Editing a nanobody against a RelE/ParE family toxin

The starting design was a 117-residue nanobody, modelled against helices, strands and loops of a type II toxin-antitoxin system RelE/ParE family toxin from Parabacteroides. All structures and binding effects here were computed, and experiments might show otherwise.

Target sequence: MAYQVKWMPNAQSQRKEILYYGLQAFGLNAARKMRESIIHMADLLERNPYMGMQEPLLSHYTYTYRSFVFHANYKLVYRVDEATYTIIVVAIWDTRREPKSLANDIDL

Starting nanobody: QVQLQESGGGLVEAGGSLRLSCLGSGLKLLNIWVGWFRQAPGKEREFVASIYKNQSSINYADSVKGRFTISRDNAKNTVYLQMSSLKPEDTAVYYCAGFGIFEALVWGQGTQVTVSS

Computed backbone of the complex, before any changes:
Amino acid sequence: MAYQVKWMPNAQSQRKEILYYGLQAFGLNAARKMRESIIHMADLLERNPYMGMQEPLLSHYTYTYRSFVFHANYKLVYRVDEATYTIIVVAIWDTRREPKSLANDIDL
Amino acid sequence: QVQLQESGGGLVEAGGSLRLSCLGSGLKLLNIWVGWFRQAPGKEREFVASIYKNQSSINYADSVKGRFTISRDNAKNTVYLQMSSLKPEDTAVYYCAGFGIFEALVWGQGTQVTVSS
Repeated sequence: MAYQVKWMPNAQSQRKEILYYGLQAFGLNAARKMRESIIHMADLLERNPYMGMQEPLLSHYTYTYRSFVFHANYKLVYRVDEATYTIIVVAIWDTRREPKSLANDIDL
Repeated sequence: QVQLQESGGGLVEAGGSLRLSCLGSGLKLLNIWVGWFRQAPGKEREFVASIYKNQSSINYADSVKGRFTISRDNAKNTVYLQMSSLKPEDTAVYYCAGFGIFEALVWGQGTQVTVSS
């Protein structure tokens, strides 16, 4: 059964901010490559919903959250909804940030 | 310029062992996510194992847990997949993949693993 990726509002905003920051700090070519990495990551997750490791910082919530590092400084945080065959992306997280802040930046 | 090269594939009997290597060129594997995937004939490419930075950031597909071990050697810029207790269903082309800073997903060329009964 094919899965599809859905981006929650906070994750959409984080995606836009990362691309905008990449454009401003590193130029158009770097921003394009980052966009490609995000697209390729999403395609990969659709075929392999459980390839991300379980996220220890979110282990106490009702849903099982997983994360997948797709860049030296960023990871995707998501959960799998088996009822709807949907990969629900709740954040793109800067791994250099305070780990305990992760729960504050996701759409639970 | 950035390349991943798999090696170590071959023919092995069921129950046997094999170690695959993924060598990075123009890309340091130390600080990036590296994953192994496999594609059996007539099937889609599927996730096998991944490593990011250290041992606490290792993930395995359920089908290989306890039989396969992913590791890396930073001095050689190489990620390994140690496969043990091999089964005919492990027969596939094995690919490594990685993400770098400002790099799209990079795939290696693949290495064939054939497990005979």

Numbering is sequential along each chain, with no antibody scheme applied. The nanobody's CDR3 ran along the target's helices, from Phe26 to Leu44, and also reached its strand residues Phe68 and Phe70. CDR2 met the target's Tyr50 to Met53 loop, Val69 and Ala72, while Trp33 of CDR1 lay against target Met51, Phe68 and Val69. Framework residues Phe37, Phe47 and Trp107 covered the area around target Leu44 and Asn48. Each variant was made from, and compared with, the best design so far, called the incumbent.

L105Y changed a CDR3 leucine that rested on the target's helical His40 and Leu44. It was predicted to be very harmful, and the variant could not be placed reliably on the target. A long, rigid tyrosine may not have fitted where the leucine lay against the helix.

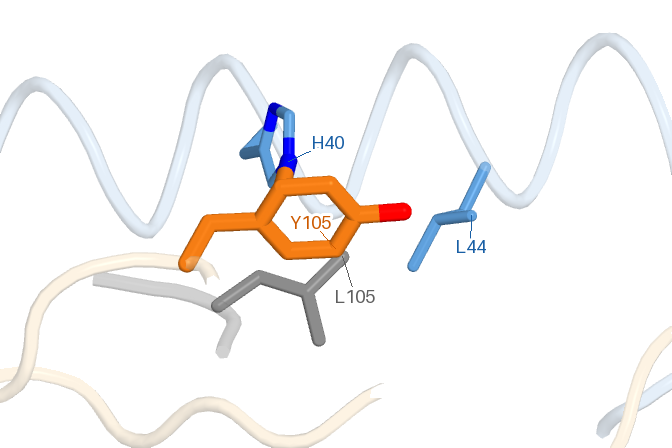
L105Y beside target His40 and Leu44, with the old side chain gray, the new one orange and target residues blue. Here and below, any dashes link polar atoms that lie close in one sampled model; some don't hold up in repeat predictions, and the text doesn't count them.

N59M replaced a CDR2 asparagine that hydrogen bonded to the backbone of target Tyr50, Met51 and Gly52 and touched Met53. The modelled interaction got weaker, and the binding geometry became uncertain. Methionine has no amide with which to satisfy exposed loop backbone, which was probably the cost.

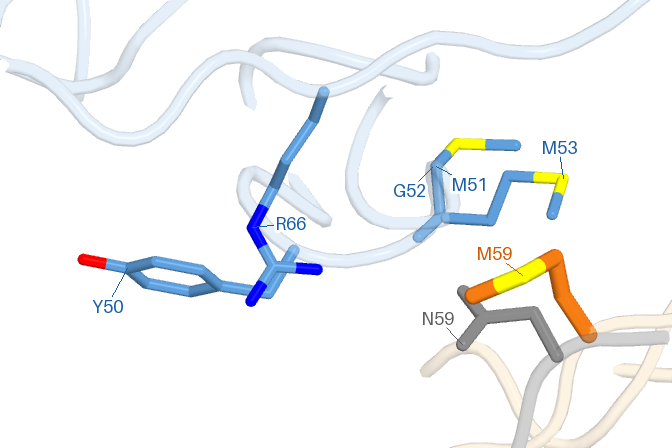
N59M with the target's Tyr50 to Met53 loop and Arg66.

Y52K+S57R altered two CDR2 residues. Tyr52 had lain on target Val69 and hydrogen bonded to the backbone of Ala72, while Ser57 only grazed target Met53. The pair was predicted to be strongly harmful and gave no dependable model of the complex. Losing the aromatic ring or bringing positive charges to a partly nonpolar surface could explain this, but the edits were not tested separately.

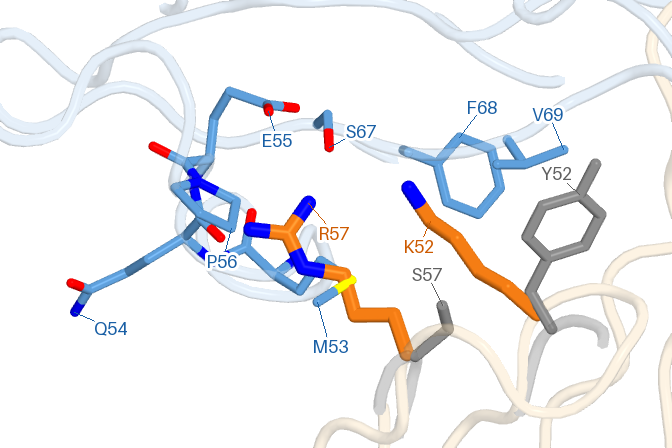
Y52K+S57R overlaid on the incumbent's pose, near target Met53 to Pro56 and Ser67 to Val69.

F99M+I101L came next, in CDR3. Phe99 had contacted target Ser37, Met41, Phe68 and Phe70, and Ile101 had touched target Ala72. The modelled interaction got much stronger, and the variant became the incumbent. Met99 sat against target Met41, Leu44 and Phe68. Leu101 reached between helices and strands to target Ile18, Met34, Phe70, His71 and Tyr74, and its backbone hydrogen bonded to Ser37 and to the backbone of Phe70. Nearby, the nanobody's Tyr52 gained target His71, and its Trp33 traded target Phe68 for Leu44. Leucine branches farther from the backbone than isoleucine, which may have let it enter this hydrophobic pocket, though this variant alone could not divide the credit.

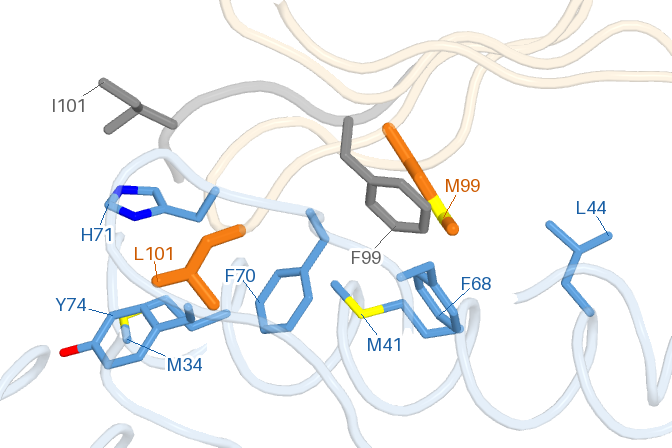
F99M+I101L among target Met34, Met41, Leu44, Phe68, Phe70, His71 and Tyr74.

L101S+F102Y changed that pocket leucine along with its neighbor, which lay against target Phe26, Ala30 and Met34. Predicted binding weakened greatly, with no trustworthy placement of the nanobody. Serine would leave the pocket largely empty, and tyrosine would bring a hydroxyl to a greasy patch. Either or both could have been responsible.

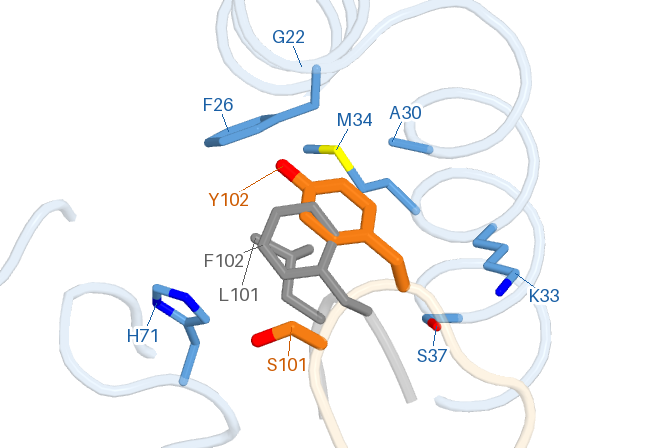
L101S+F102Y overlaid on the incumbent's pose, with target Phe26, Ala30, Lys33, Met34, Ser37 and His71.

A104P replaced a CDR3 alanine that only brushed target Ser37. The edit was predicted to be helpful and was carried forward. Pro104 rested on the target's helical Lys33 and Glu36, and the backbone of nanobody Glu103 gained a hydrogen bond to target Ser37. Smaller shifts included Trp33 recovering target Phe68 and Met99 moving from target Leu44 to His40. Proline probably supplied a compact contact surface while holding the loop in a suitable shape.

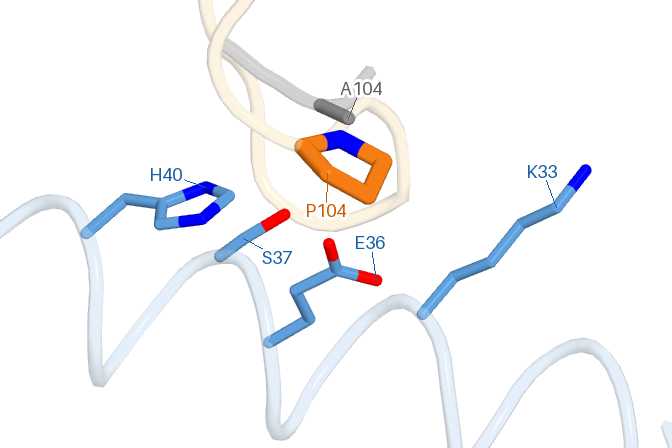
A104P beside target Lys33, Glu36, Ser37 and His40.

S56I changed a CDR2 serine at the fringe of target Met53. It was predicted to be harmless but no real improvement, so the incumbent stayed. Isoleucine remained just as peripheral, and its extra hydrophobic surface apparently had nothing to cover.

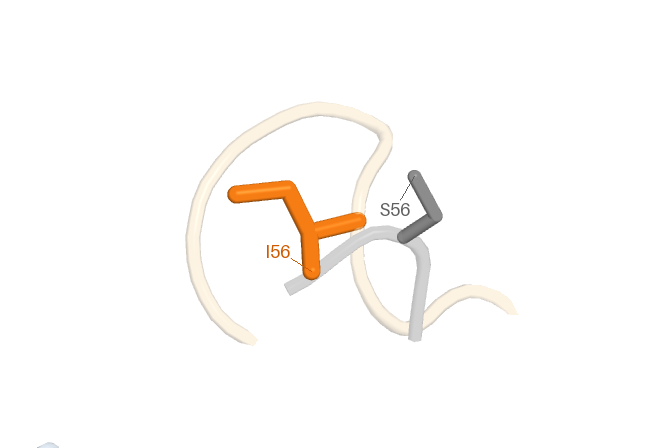
S56I, with no target residue close enough to be drawn.

P104Q exchanged the proline on target Lys33 and Glu36 for glutamine. The modelled interaction got far weaker, and the nanobody's position was no longer well defined. Although glutamine could in principle hydrogen bond to those charged residues, a longer, flexible side chain seemed a poor substitute for the small ring and its backbone restraint.

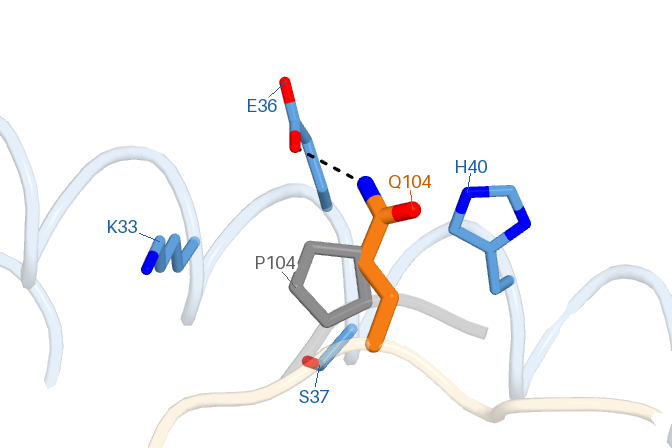
P104Q with target Lys33, Glu36, Ser37 and His40.

Y52L edited the CDR2 tyrosine, which by then spanned target Val69, Phe70, His71 and Ala72 and hydrogen bonded to the Ala72 backbone. This was predicted to be harmful. Leucine kept Val69 and His71 but lost the rest, including the hydrogen bond. Hydrophobicity alone did not seem sufficient, and the site probably favored tyrosine's reach and hydroxyl.

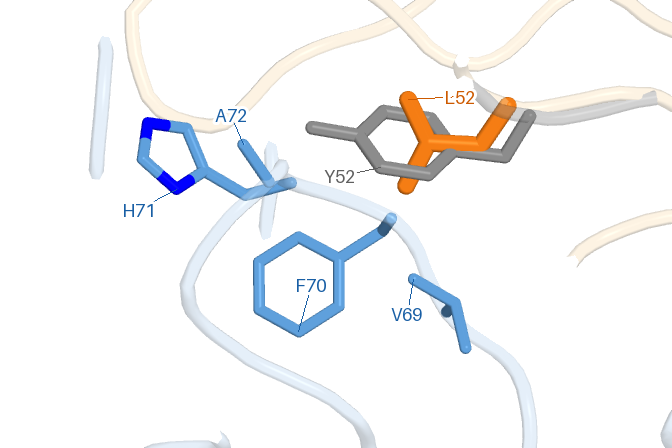
Y52L against target Val69, Phe70, His71 and Ala72.

L101Y replaced the leucine that sat among target Met34, Phe70, His71 and Tyr74 with its backbone bonded to Ser37. A large weakening of the modelled interaction followed. Tyrosine still touched Met34, His71 and Tyr74, but lost Phe70 and the Ser37 bond. The nanobody's Tyr52 also lost target Phe70, and its Glu103 lost the bond to target Ser37. The ring was probably too large to seat without displacing the loop.

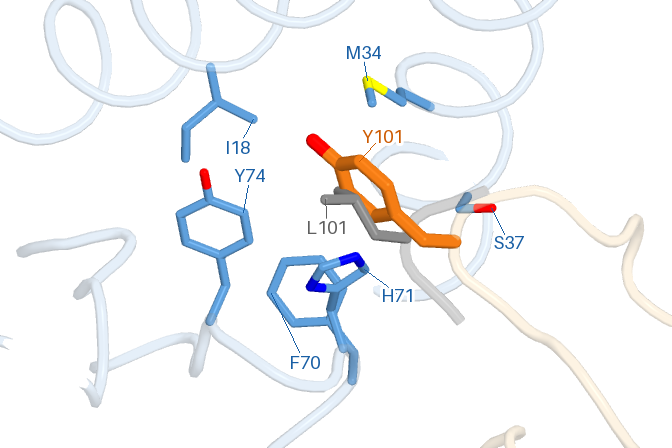
L101Y among target Ile18, Met34, Ser37, Phe70, His71 and Tyr74.

P104Y put an aromatic residue where proline met target Lys33 and Glu36. It was predicted to be very harmful, and no convincing bound arrangement emerged. Alanine had been workable here while glutamine and tyrosine fared badly, which suggested limited room beside the helix.

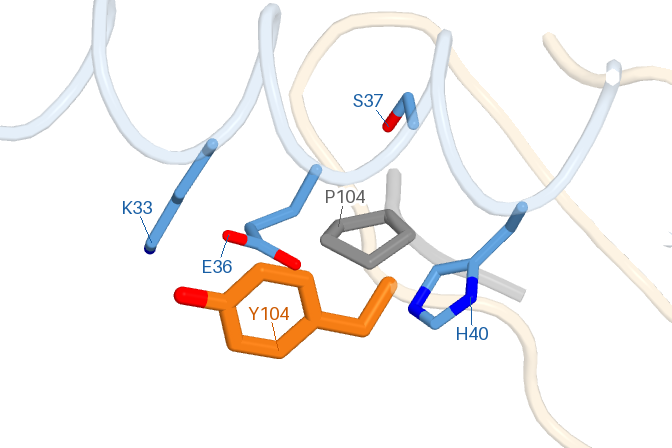
P104Y beside target Lys33, Glu36, Ser37 and His40.

G100N added a side chain to a CDR3 glycine whose backbone hydrogen bonded to target Ser37. Predicted binding was essentially unchanged, and the edit was not kept. The bond survived, while neighboring contacts were reshuffled: Leu101 gained target Ile38, Phe102 swapped target Ala30 for His71, and Glu103 lost its bond to target Ser37. Asparagine is fairly small and can adopt some backbone angles typical of glycine, which may explain the tolerance.

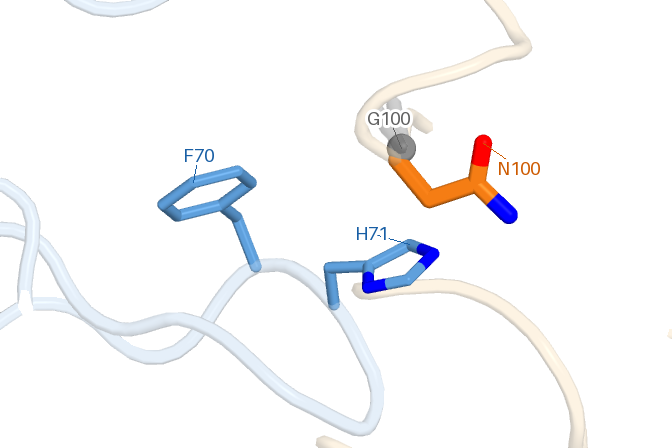
G100N near target Phe70 and His71.

W33I changed the CDR1 tryptophan that covered target Leu44, Met51 and Phe68. The modelled interaction became much weaker, leaving the docking in doubt. Those target residues come from a helix, a loop and a strand, and isoleucine was probably too small to bridge them as the broad indole ring had.

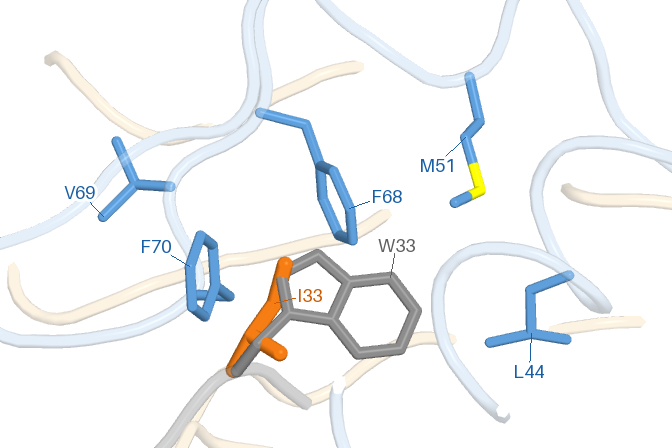
W33I with target Leu44, Met51, Phe68, Val69 and Phe70.

G100M+L101F enlarged both the glycine bonded to target Ser37 and the leucine that shared that partner and contacted target Met34, Phe70, His71 and Tyr74. The combination was predicted to be severely harmful, and the complex could not be modelled with confidence. Crowding was a plausible cause, in line with L101Y, although neither edit could be blamed individually.

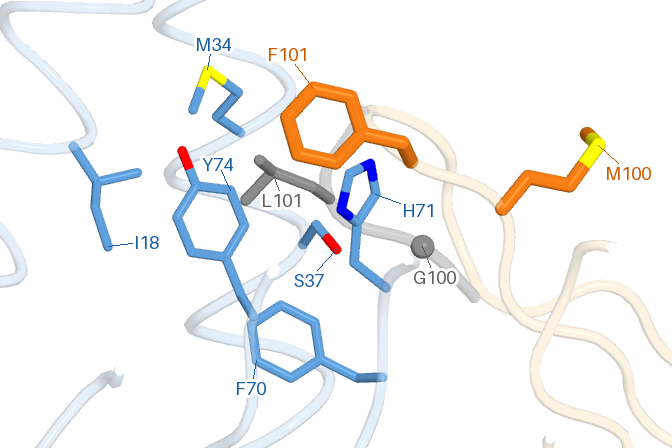
G100M+L101F among target Ile18, Met34, Ser37, Phe70, His71 and Tyr74.

M99F restored the original CDR3 phenylalanine in place of a methionine touching target His40, Met41 and Phe68. The modelled interaction got stronger, and this became the incumbent. The ring contacted target Met41, Leu44, Met51, Phe68 and Phe70, probably filling that hydrophobic surface more completely. Leu101 exchanged its bond to target Ser37 for a backbone pairing with target Phe70, and Leu105 lost target Leu44. In hindsight, the gain from F99M+I101L likely came from the leucine, though Pro104 had been added in between.

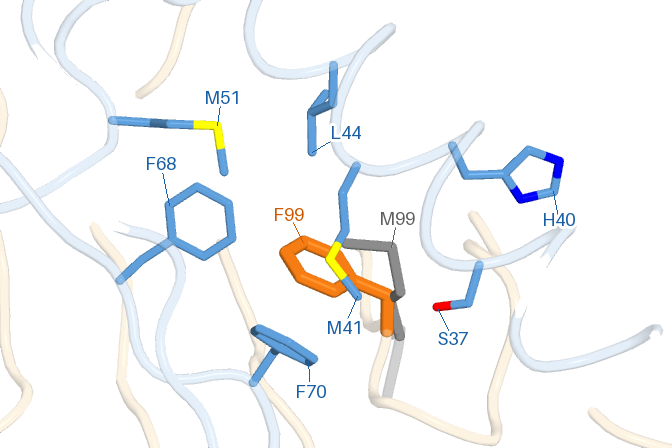
M99F with target Ser37, His40, Met41, Leu44, Met51, Phe68 and Phe70.

F102Q replaced the CDR3 phenylalanine lying on target Phe26, Ala30 and Met34. The edit was predicted to be highly harmful. Glutamine left that patch and only skimmed target Lys33, while the nanobody's Tyr52 lost target Phe70 and His71. A few contacts gained elsewhere did not compensate. A polar amide was presumably a poor cover for these nonpolar helix residues.

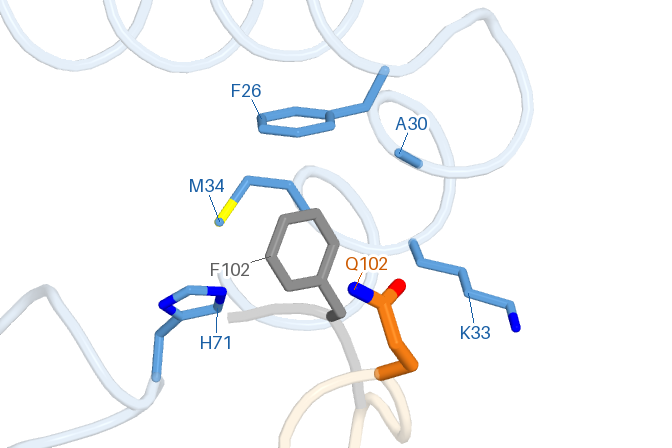
F102Q near target Phe26, Ala30, Lys33, Met34 and His71.

G100Y placed a tyrosine at the glycine that hydrogen bonded to target Ser37. Modelled binding weakened sharply, and no reliable pose was found. Given that asparagine had been tolerated, the likely problem was the bulk of the ring in a closely fitted stretch of loop.

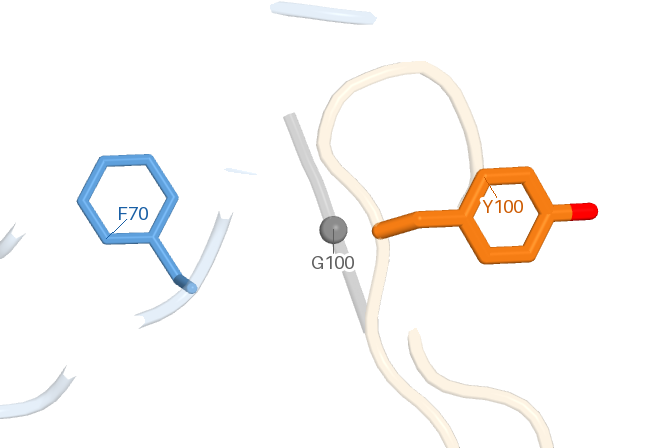
G100Y beside target Phe70.

K53S+E103R changed a CDR2 lysine that just reached target Ala72 and a CDR3 glutamate whose backbone bonded to target Ser37. The pair was predicted to be harmful and was not kept. Ser53 made no consistent target contact, and Arg103 lost the hydrogen bond and barely reached Ser37, although Leu101 gained target Ile18. The lost bond or the charge changes may have mattered, but the contacts did not single out either edit.

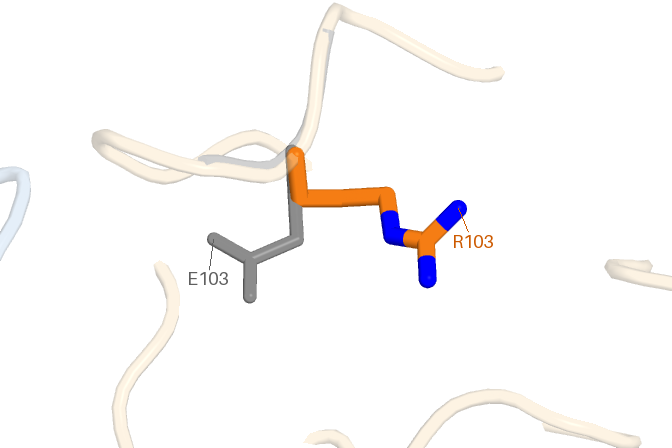
E103R, with no target residue close enough to be drawn.

The best design overall was the incumbent produced by M99F, which differed from the start only by I101L+A104P. Its interface was modelled with confidence, and its predicted interaction was much stronger than that of the starting design.

Final nanobody: QVQLQESGGGLVEAGGSLRLSCLGSGLKLLNIWVGWFRQAPGKEREFVASIYKNQSSINYADSVKGRFTISRDNAKNTVYLQMSSLKPEDTAVYYCAGFGLFEPLVWGQGTQVTVSS

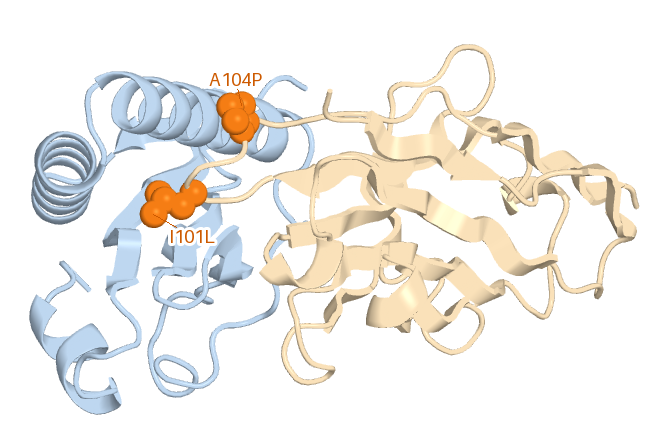
The whole final complex, with the target pale blue, the nanobody pale orange and the side chains that differ from the start as orange spheres.

Against this target, the predictions favored a closely fitted, hydrophobic CDR3. That meant phenylalanine at 99 over target Met41, Leu44, Met51, Phe68 and Phe70, leucine at 101 in the pocket formed by target Met34, Phe70, His71 and Tyr74, and phenylalanine at 102 on target Phe26, Ala30 and Met34. They also favored glycine or asparagine at 100, proline at 104 against target Lys33 and Glu36, and leucine over tyrosine at 105. Outside CDR3, the preferred residues were Trp33 for its broad nonpolar face, and Tyr52 and Asn59 for side chains able to hydrogen bond to the target's backbone. The framework contacts were never tested, and added hydrophobicity at peripheral position 56 brought nothing. The changes to avoid, by these predictions, were bulky rings at 100, 101, 104 or 105, glutamine at 102 or 104, a smaller side chain at 33, and loss of the hydrogen bonding groups at 52 and 59.